Designing an antibody against holo-[acyl-carrier protein] synthase

How can an antibody grip a surface where acidic and basic side chains lie close together? A charge that suits one neighbour may repel the next. That is the problem posed by this largely helical site on holo-[acyl-carrier protein] synthase from Methanohalophilus. All structures and binding outcomes here come from a model, not from measurement.

The target, possibly one domain of the protein: MNLSNNITNFGVGTDIEAIERFNNYNMSGDSNFLRSIFSESELEYCFSKESPANHLAVRFVGKESVIKALYSIGIENVFYRDIEILNKSNGVPYIKLDDMYKNIQFQISLSHSKENAIAFVIAMEVTDNE

The starting antibody Fv: VH: QVQLVESGAEVKKPGSSVKVSCKASGGTFSNYAYSWVRQAPGRGLEWMGRFLIKYDKTNYAQNFPGRVTITADKSTSTVYMELRSLTSDDTAVYYCARSFLYSPLDVWGQGTMVTVSS VL: AIRMTQSPSTLSASVGDRVTITCRASQTISIFVAWYQQKPGKAPKLLIYDIRKLQSGVPSRFSGSGSGTEFTLTISSLQPDDFATYYCQQYYDLDQWTFGQGTRLEIK

Predicted starting complex, target first:
Amino acid sequence: MNLSNNITNFGVGTDIEAIERFNNYNMSGDSNFLRSIFSESELEYCFSKESPANHLAVRFVGKESVIKALYSIGIENVFYRDIEILNKSNGVPYIKLDDMYKNIQFQISLSHSKENAIAFVIAMEVTDNE
Amino acid sequence: QVQLVESGAEVKKPGSSVKVSCKASGGTFSNYAYSWVRQAPGRGLEWMGRFLIKYDKTNYAQNFPGRVTITADKSTSTVYMELRSLTSDDTAVYYCARSFLYSPLDVWGQGTMVTVSS
Amino acid sequence: AIRMTQSPSTLSASVGDRVTITCRASQTISIFVAWYQQKPGKAPKLLIYDIRKLQSGVPSRFSGSGSGTEFTLTISSLQPDDFATYYCQQYYDLDQWTFGQGTRLEIK
């Protein structure tokens, strides 16, 4: 966590979803349901994995948690595709968001069982120390 | 820096075919899709189809039934569009354009003028 | 095929003006709307995608908005470099991408 700025407000979001909701997609990236939620980069990554449904589900709940966290601090009308849930080289998840939200920093944790995926997000409004 | 360079202008007779090439440089060829878009003089843009290199998948616009073939040569990073059974209505500038999979067209070639006349 | 209808067909404006171009889709198309700029003799250039996302290198005076079947491109303060033809495009139907007929933005 890189807190070099003053935090002026924060919000929390969480979400849970059944992994089976994302079963049975035969993807070359052409499902309008999936395209309306996930970026082309996220779809490419998820469908490169042995079990795409797990990876789709954790990203979906991640996006829902970001939207909820932003809503709690007064930010509304965020598109799913404004939000990308990505992994660092060490596997740690992080959030990439459209530049219109550049004053918001995020922390995210993702988990799943056999049947469900969960996410927890903190959204922090920050100002520069100048 | 990504560039798409198309082959030179062509003059064709009605009933013949034309094949335009598009050479990609400055990026990873196999990660992208390549579309062909044409523009008749003074007219708007018309999408003709695409080739998604990574998936070896082609989609063709419905308004060119059986007349368009899009192919690629990975060893030369080149995409080709062949339009058959030409008529004067096919006189247009033919652009190749790149997208990341099904994203919009972010890099365009310079265009190839194809003139179809007797 | 999904029809994209732009208005106006031609727009005359002066440097510094705020201009708005509208694109209407014949059905709902989710967020799959892009805008392109084309200058005479040049290829189109992507400006905006997913309704409102600005393509890298595009000036912030360009913006997009809309939902459902109605979408707009706005230039907040027109510059000399902005006189061109503008096209909207839907990329919802992967088997038939379609463009609007174009809006020619001319110097007044």
């Amino acid at each position: 966590m890189n807190l070099s700025n003053n935090i002026t407000n924060f919000g929390v979001g969480t979400d849970i979803e059944a992994i089976e909701r994302f079963n049975n997609y035969n993807m070359s990236g052409d499902s309008n349901f999936l395209r309306s939620i996930f970026s082309e980069s996220e779809l490419e990554y998820c469908f490169s994995k042995e079990s795409p449904a797990n990876h789709l589900a954790v990203r979906f709940v991640g996006k829902e948690s970001v939207i909820k966290a932003l809503y709690s601090i007064g930010i509304e009308n965020v598109f799913y595709r404004d939000i990308e849930i990505l992994n660092k080289s060490n596997g740690v998840p992080y959030i990439k968001l459209d530049d219109m939200y550049k004053n918001i920093q995020f922390q995210i944790s993702l988990s799943h069982s056999k049947e469900n995926a969960i996410a927890f997000v903190i959204a922090m409004e920050v100002t520069d120390n100048e | 820096q990504v560039q798409l360079v198309e082959s030179g202008a062509e003059v064709k007779k009605p009933g013949s075919s034309v094949k335009v090439s598009c050479k990609a440089s400055g990026g990873t060829f196999s990660n992208y899709a390549y579309s062909w878009v044409r523009q008749a003089p003074g007219r708007g843009l018309e999408w003709m189809g695409r080739f998604l290199i990574k998936y070896d998948k082609t989609n063709y616009a419905q308004n060119f039934p059986g007349r368009v073939t899009i192919t690629a040569d990975k060893s030369t990073s080149t995409v080709y569009m062949e339009l058959r059974s030409l008529t004067s209505d096919d006189t247009a500038v033919y652009y190749c354009a790149r997208s990341f999979l099904y994203s919009p067209l972010d890099v365009w070639g310079q265009g190839t003028m194809v003139t179809v006349s007797s | 095929a999904i029809r994209m209808t732009q208005s106006p067909s031609t727009l005359s404006a002066s440097v510094g003006d705020r201009v708005t171009i509208t694109c209407r889709a014949s059905q709902t198309i989710s967020i799959f709307v892009a805008w392109y700029q084309q200058k005479p003799g040049k290829a189109p250039k992507l400006l905006i995608y997913d309704i409102r996302k600005l393509q890298s290198g595009v000036p912030s005076r360009f913006s997009g908005s809309g939902s459902g079947t109605e979408f707009t491109l706005t230039i907040s303060s027109l510059q000399p470099d902005d006189f061109a033809t503008y096209y909207c495009q839907q990329y919802y139907d992967l088997d038939q991408w379609t463009f609007g007929q174009g809006t020619r933005l001319e110097i007044k």

Antibody residues carry H: or L: for the heavy or light chain, numbered sequentially along each; target residues have no prefix. Initially the heavy chain faces the acidic Asp30, Glu40 and Glu44, while the light chain meets Arg35, Phe79, Arg81 and Asp82. Each design is made from the best so far, the incumbent, and compared with it.

With arginine in place of H:Lys54, does the design or the incumbent bind more tightly? The incumbent, by a wide predicted margin. The lysine forms a salt bridge with Glu44, and the arginine design cannot be placed reliably. Since the charge is conserved, shape or reach may matter here.

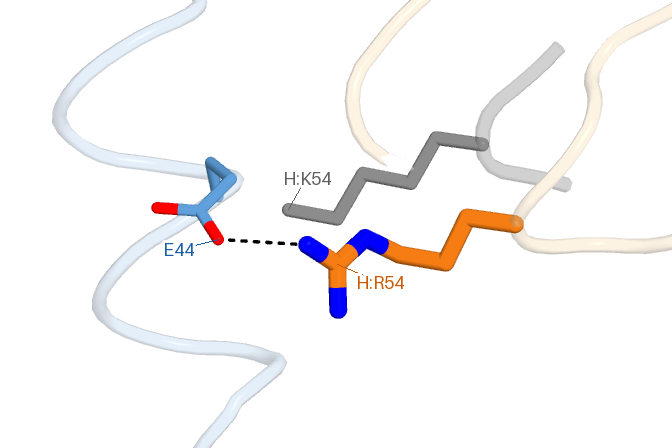
Arginine in place of H:Lys54 near Glu44, with the old side chain gray, the new one orange and target residues blue. Each close-up shows one of several predicted models, with close polar atoms joined by dashes; a bond that most other predictions lack is treated as absent in the text.

What does glycine in place of L:Phe32 do to complex formation? It is predicted to be strongly disfavoured. The ring rests against Arg35, and without it no dependable pose emerges. Glycine probably gives up useful packing and loosens the loop.

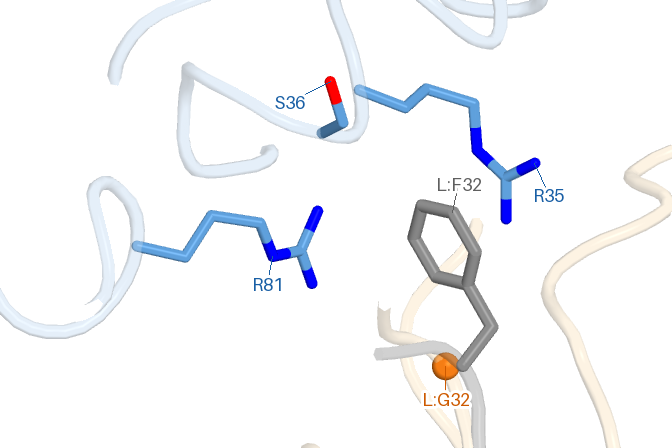
Glycine in place of L:Phe32, overlaid on the incumbent's pose, with Arg35, Ser36 and Arg81.

How do aspartate in place of H:Tyr55 and arginine in place of L:Lys53 alter recognition? Predicted recognition worsens sharply. The tyrosine lies against Ser28, while the lysine touches Asp82 and hydrogen-bonds to the Arg81 backbone. The new pose is uncertain, and either substitution could be responsible.

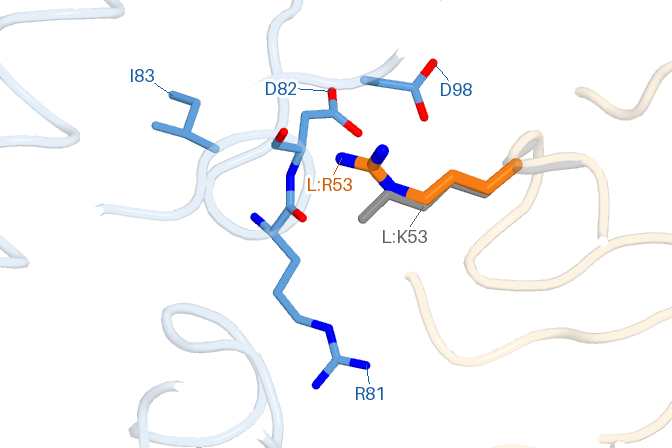
Arginine in place of L:Lys53, overlaid on the incumbent's pose, with Arg81, Asp82 and Asp98.

Would phenylalanine in place of H:Tyr102 raise or lower binding? Lower it greatly, the model predicts, with no trustworthy pose. The tyrosine sits against Asp30 and Glu40. Only its hydroxyl is removed, suggesting that these acidic neighbours prefer a polar group.

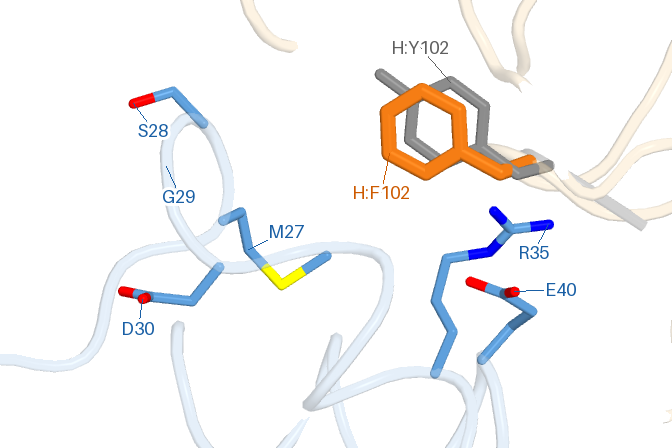
Phenylalanine in place of H:Tyr102, with Asp30, Arg35 and Glu40.

How does arginine in place of H:Leu101 look for binding? Promising: predicted binding improves, and this design becomes the incumbent. Leucine only grazes Glu40 and Glu44. Arginine lies against both, forms a salt bridge with Glu40 and hydrogen-bonds to the backbones of Ser28 and Glu40. A long, positive hydrogen-bond donor appears well matched to this acidic patch.

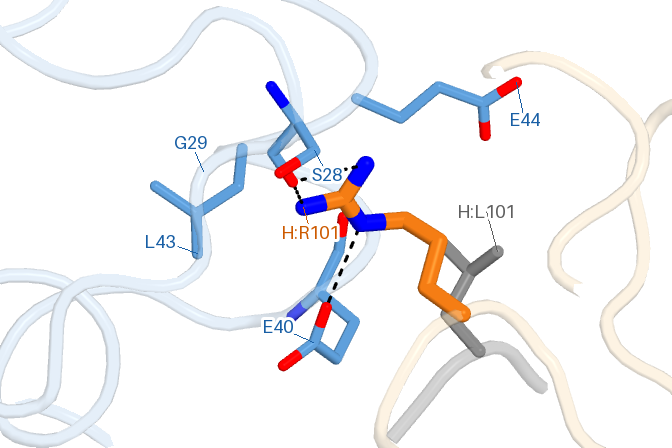
Arginine in place of H:Leu101, with Ser28, Glu40 and Glu44.

Would methionine in place of L:Ile31, with glutamate in place of L:Asp50, help or hurt? Hurt badly, by prediction. Both original residues meet Arg81, isoleucine through packing and aspartate through a salt bridge. The longer replacements might crowd it, but the model settles on no pose that could show this.

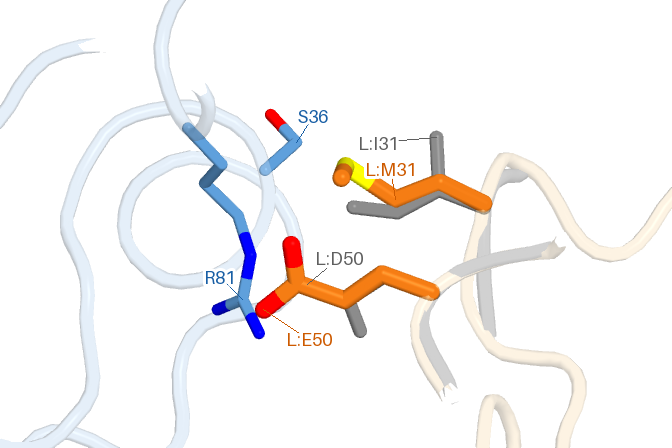
Methionine in place of L:Ile31 and glutamate in place of L:Asp50, overlaid on the incumbent's pose, with Ser36 and Arg81.

Given asparagine in place of H:Tyr102 and aspartate in place of H:Ser103, which binds more tightly, design or incumbent? The design is predicted to, and both substitutions are kept. Where tyrosine simply packed, asparagine hydrogen-bonds to Asp30 and, through its backbone, to Glu40. Serine hardly reached Glu40; aspartate sits close to that like charge but gains a salt bridge with Arg81. L:Arg52 also picks up Met100 and Tyr101, while H:Tyr55 leaves Ser28. The credit belongs to the pair.

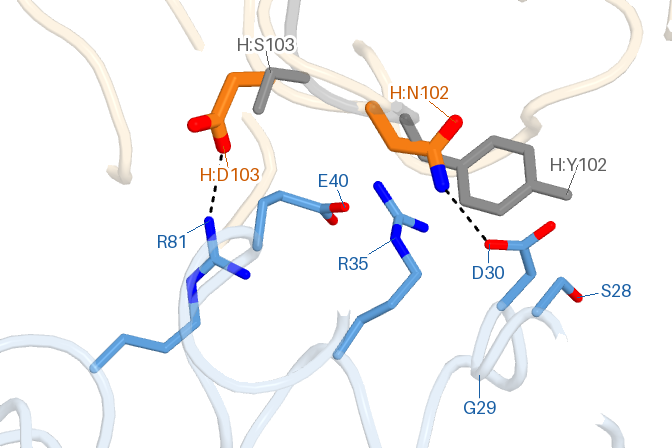
Asparagine in place of H:Tyr102 and aspartate in place of H:Ser103, with Asp30, Glu40 and Arg81.

What follows for complex formation from asparagine in place of H:Asp103 and methionine in place of L:Leu94? It is predicted to be much less favourable. Methionine keeps leucine's contacts with Asp30 and Arg35, but neutral asparagine loses the Arg81 salt bridge, and the pose shifts. The lost bridge is a plausible, though not isolated, cause.

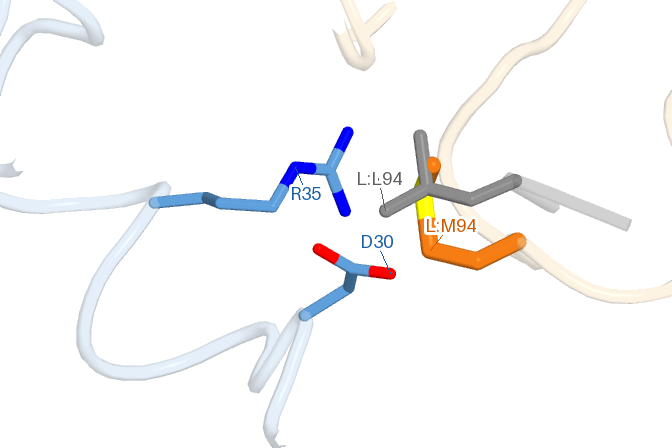
Methionine in place of L:Leu94, with Asp30 and Arg35.

How do asparagine in place of L:Ser30 and histidine in place of L:Tyr92 affect recognition? Predicted recognition is about unchanged, so the incumbent stays. Either residue at L:30 merely brushes Ser36. Histidine loses tyrosine's contact with Asn32 but preserves the backbone hydrogen bond to Arg35.

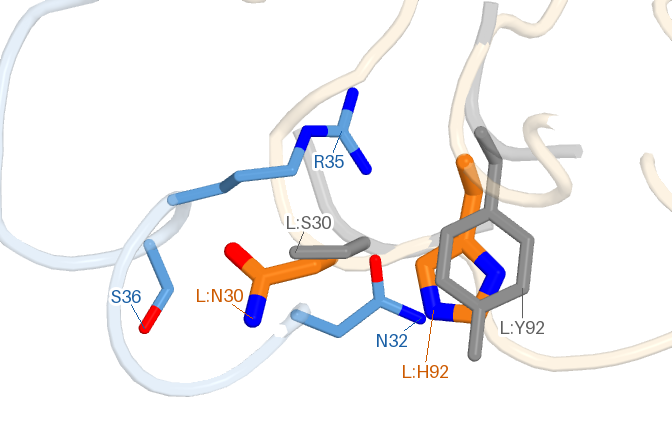
Histidine in place of L:Tyr92 and asparagine in place of L:Ser30, with Asn32, Arg35 and Ser36.

Should isoleucine in place of H:Arg101, with glycine in place of L:Tyr92, raise or lower binding? A steep fall is predicted. Isoleucine touches Glu40 and Glu44 but cannot supply arginine's salt bridge or hydrogen bond. Glycine keeps the backbone bond to Arg35 and loses Asn32. The bridge from H:Asp103 to Arg81 also disappears, so several losses may contribute.

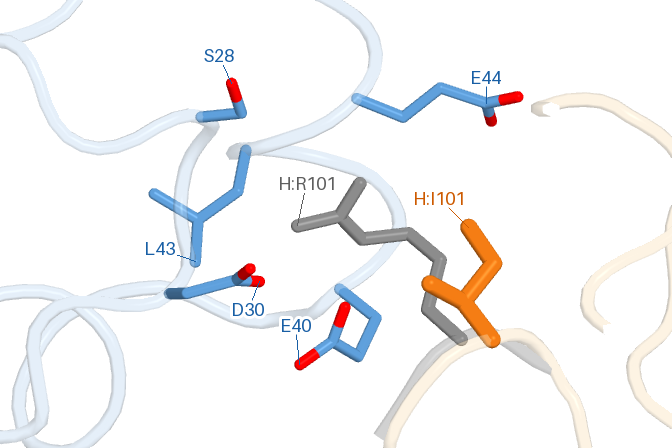
Isoleucine in place of H:Arg101, with Ser28, Glu40 and Glu44.

How do arginine in place of H:Phe100 and proline in place of L:Ile31 look? Poor: predicted binding deteriorates greatly. Phenylalanine covers Glu40, Ser41 and Glu44. Arginine hydrogen-bonds to Ser41 and pairs with Glu44, but H:Lys54 loses its own bridge to that glutamate. Proline largely abandons isoleucine's contacts with Phe79 and Arg81. A new salt bridge may gain little when it displaces another.

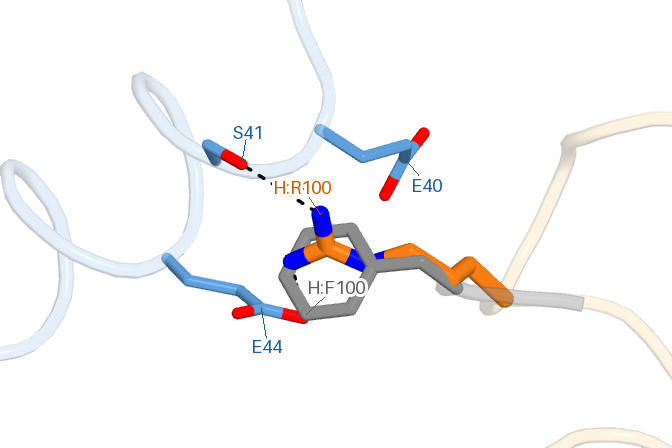
Arginine in place of H:Phe100, with Glu40, Ser41 and Glu44.

Would leucine in place of H:Arg101 and serine in place of H:Asp103 help or hurt? Hurt considerably, the model predicts. Restoring these starting residues removes their salt bridges to Glu40 and Arg81, and the pose moves. H:Asn102 by itself apparently cannot sustain the earlier gains.

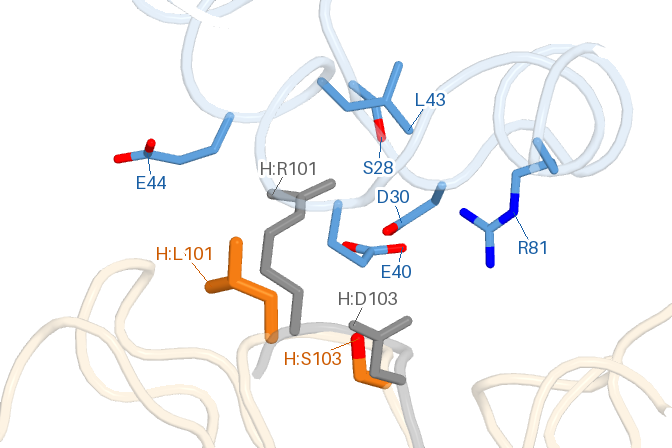
Leucine in place of H:Arg101 and serine in place of H:Asp103, with Glu40, Glu44 and Arg81.

With arginine in place of H:Phe100 and aspartate in place of L:Phe32, which binds more tightly? The incumbent, by far, in the prediction. The design gives up the rings lying against the Glu40 helix and Arg35, and its placement is unreliable. Charges that look complementary may be poor replacements for broad aromatic surfaces.

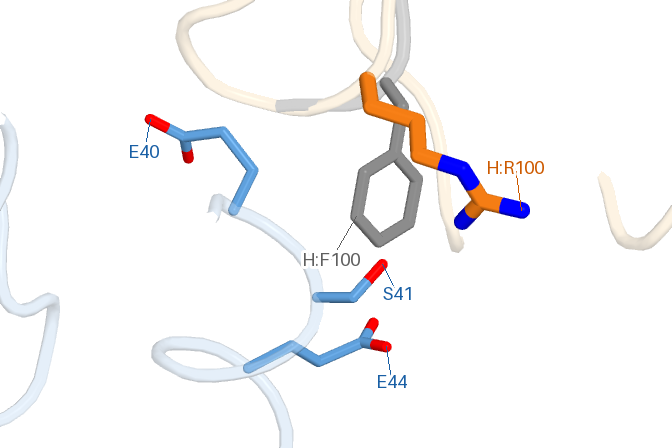
Arginine in place of H:Phe100, overlaid on the incumbent's pose, with Glu40, Ser41 and Glu44.

What does arginine in place of L:Tyr92 mean for complex formation? It is predicted to be heavily disfavoured, with no clear pose. Tyrosine touches Asn32 and bonds through its backbone to Arg35. Arginine may be repelled by Arg35, which would fit the apparent tolerance of the mostly neutral histidine.

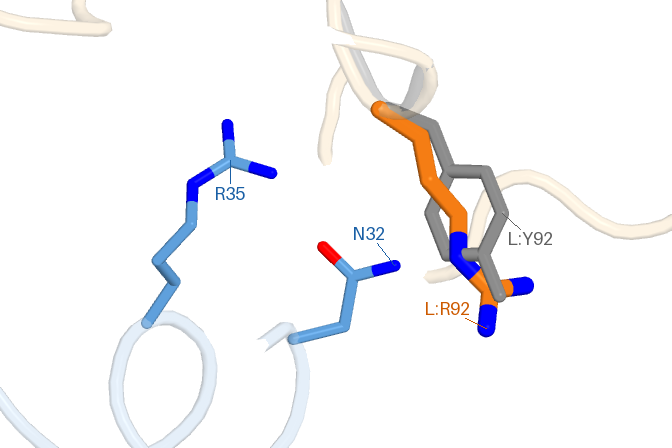
Arginine in place of L:Tyr92, overlaid on the incumbent's pose, with Asn32 and Arg35.

How do glutamine in place of H:Arg101 and leucine in place of L:Arg52 alter recognition? Predicted recognition becomes far worse, and the pose is unresolved. Besides the heavy-chain bridge to Glu40, this removes a light-chain arginine that pairs with Asp82, hydrogen-bonds to Tyr101 and the Asn77 backbone, and touches Phe79 and Met100. Neither neutral replacement can form a salt bridge.

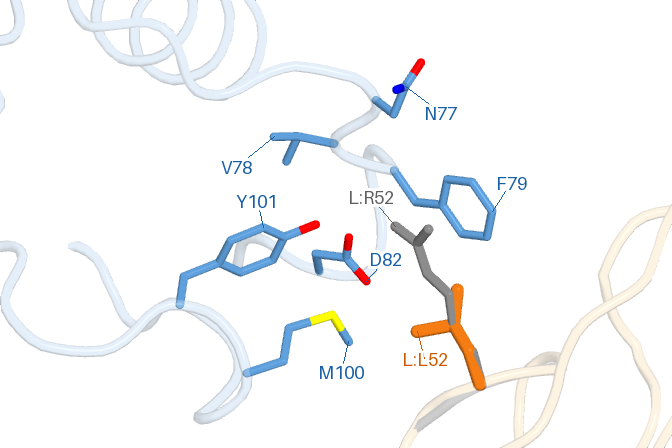
Leucine in place of L:Arg52, overlaid on the incumbent's pose, with Asn77, Phe79, Asp82, Met100 and Tyr101.

Would arginine in place of H:Tyr55, with asparagine in place of L:Ser30, raise or lower binding? Raise it, the model predicts, and both enter the incumbent. The tyrosine has no steady contact by now, whereas arginine forms a salt bridge with Asp30. H:Arg101 also gains Leu43 and a bridge to Glu44. Asparagine, like serine, only skims Ser36, so arginine is the likelier contributor, although it is not tested alone.

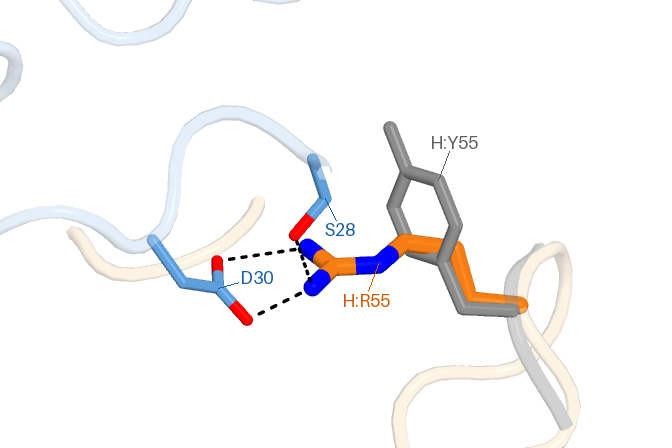
Arginine in place of H:Tyr55, with Ser28 and Asp30.

How do leucine in place of H:Phe100 and asparagine in place of L:Asp50 look? Poor: predicted binding drops steeply, and no convincing pose is found. Leucine offers less surface to Glu40, Ser41 and Glu44, while asparagine lacks the charge that pairs with Arg81. Their separate effects are unknown.

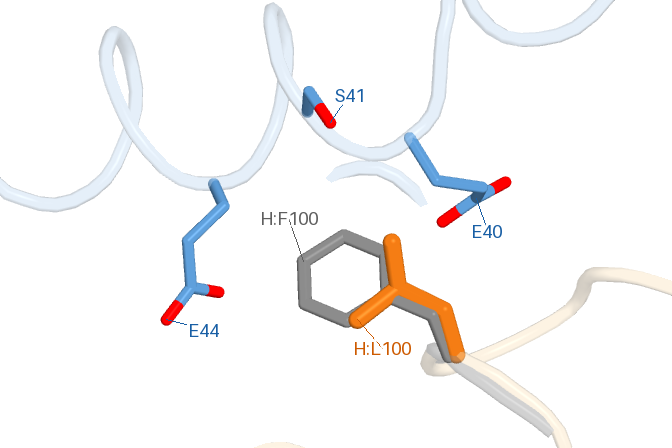
Leucine in place of H:Phe100, overlaid on the incumbent's pose, with Glu40, Ser41 and Glu44.

The best design overall carries H:Arg55, H:Arg101, H:Asn102, H:Asp103 and L:Asn30. Its interface is modelled with confidence, and its predicted binding is far better than the starting antibody's.

Its sequence: VH: QVQLVESGAEVKKPGSSVKVSCKASGGTFSNYAYSWVRQAPGRGLEWMGRFLIKRDKTNYAQNFPGRVTITADKSTSTVYMELRSLTSDDTAVYYCARSFRNDPLDVWGQGTMVTVSS VL: AIRMTQSPSTLSASVGDRVTITCRASQTINIFVAWYQQKPGKAPKLLIYDIRKLQSGVPSRFSGSGSGTEFTLTISSLQPDDFATYYCQQYYDLDQWTFGQGTRLEIK

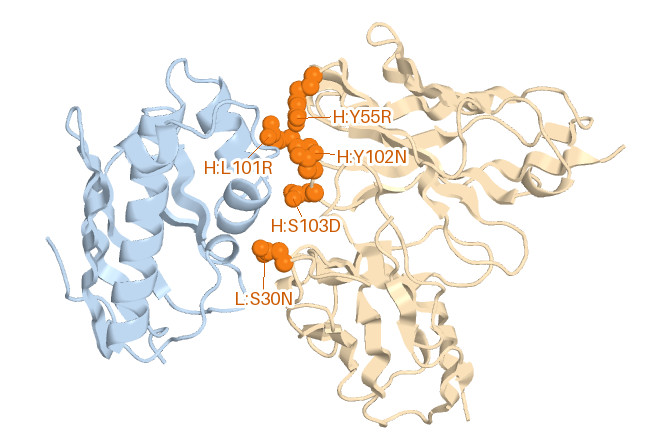
The final complex, with the target pale blue, the antibody pale orange and side chains that differ from the start as orange spheres.

What does this target want? The predictions favour charges matched to local partners. The acidic face takes arginine at H:101 for Glu40 and Glu44, lysine at H:54 for Glu44, and H:Arg55, H:Lys57 and polar H:Asn102 around Asp30. Arg81 takes aspartates at H:103 and L:50, while L:Arg52 serves Asp82 and its neighbours. Packing comes from rings at H:100, L:32 and L:92, and from L:Ile31 against Phe79 and Arg81.

The predictions argue against neutralising those salt bridges, trading the rings for glycine or charges, and putting a wholly nonpolar side chain at H:102. Much of this evidence comes from paired substitutions, so individual preferences remain tentative. Even conservative changes deserve caution: arginine at H:54 and phenylalanine at H:102 each bring a large predicted loss on their own.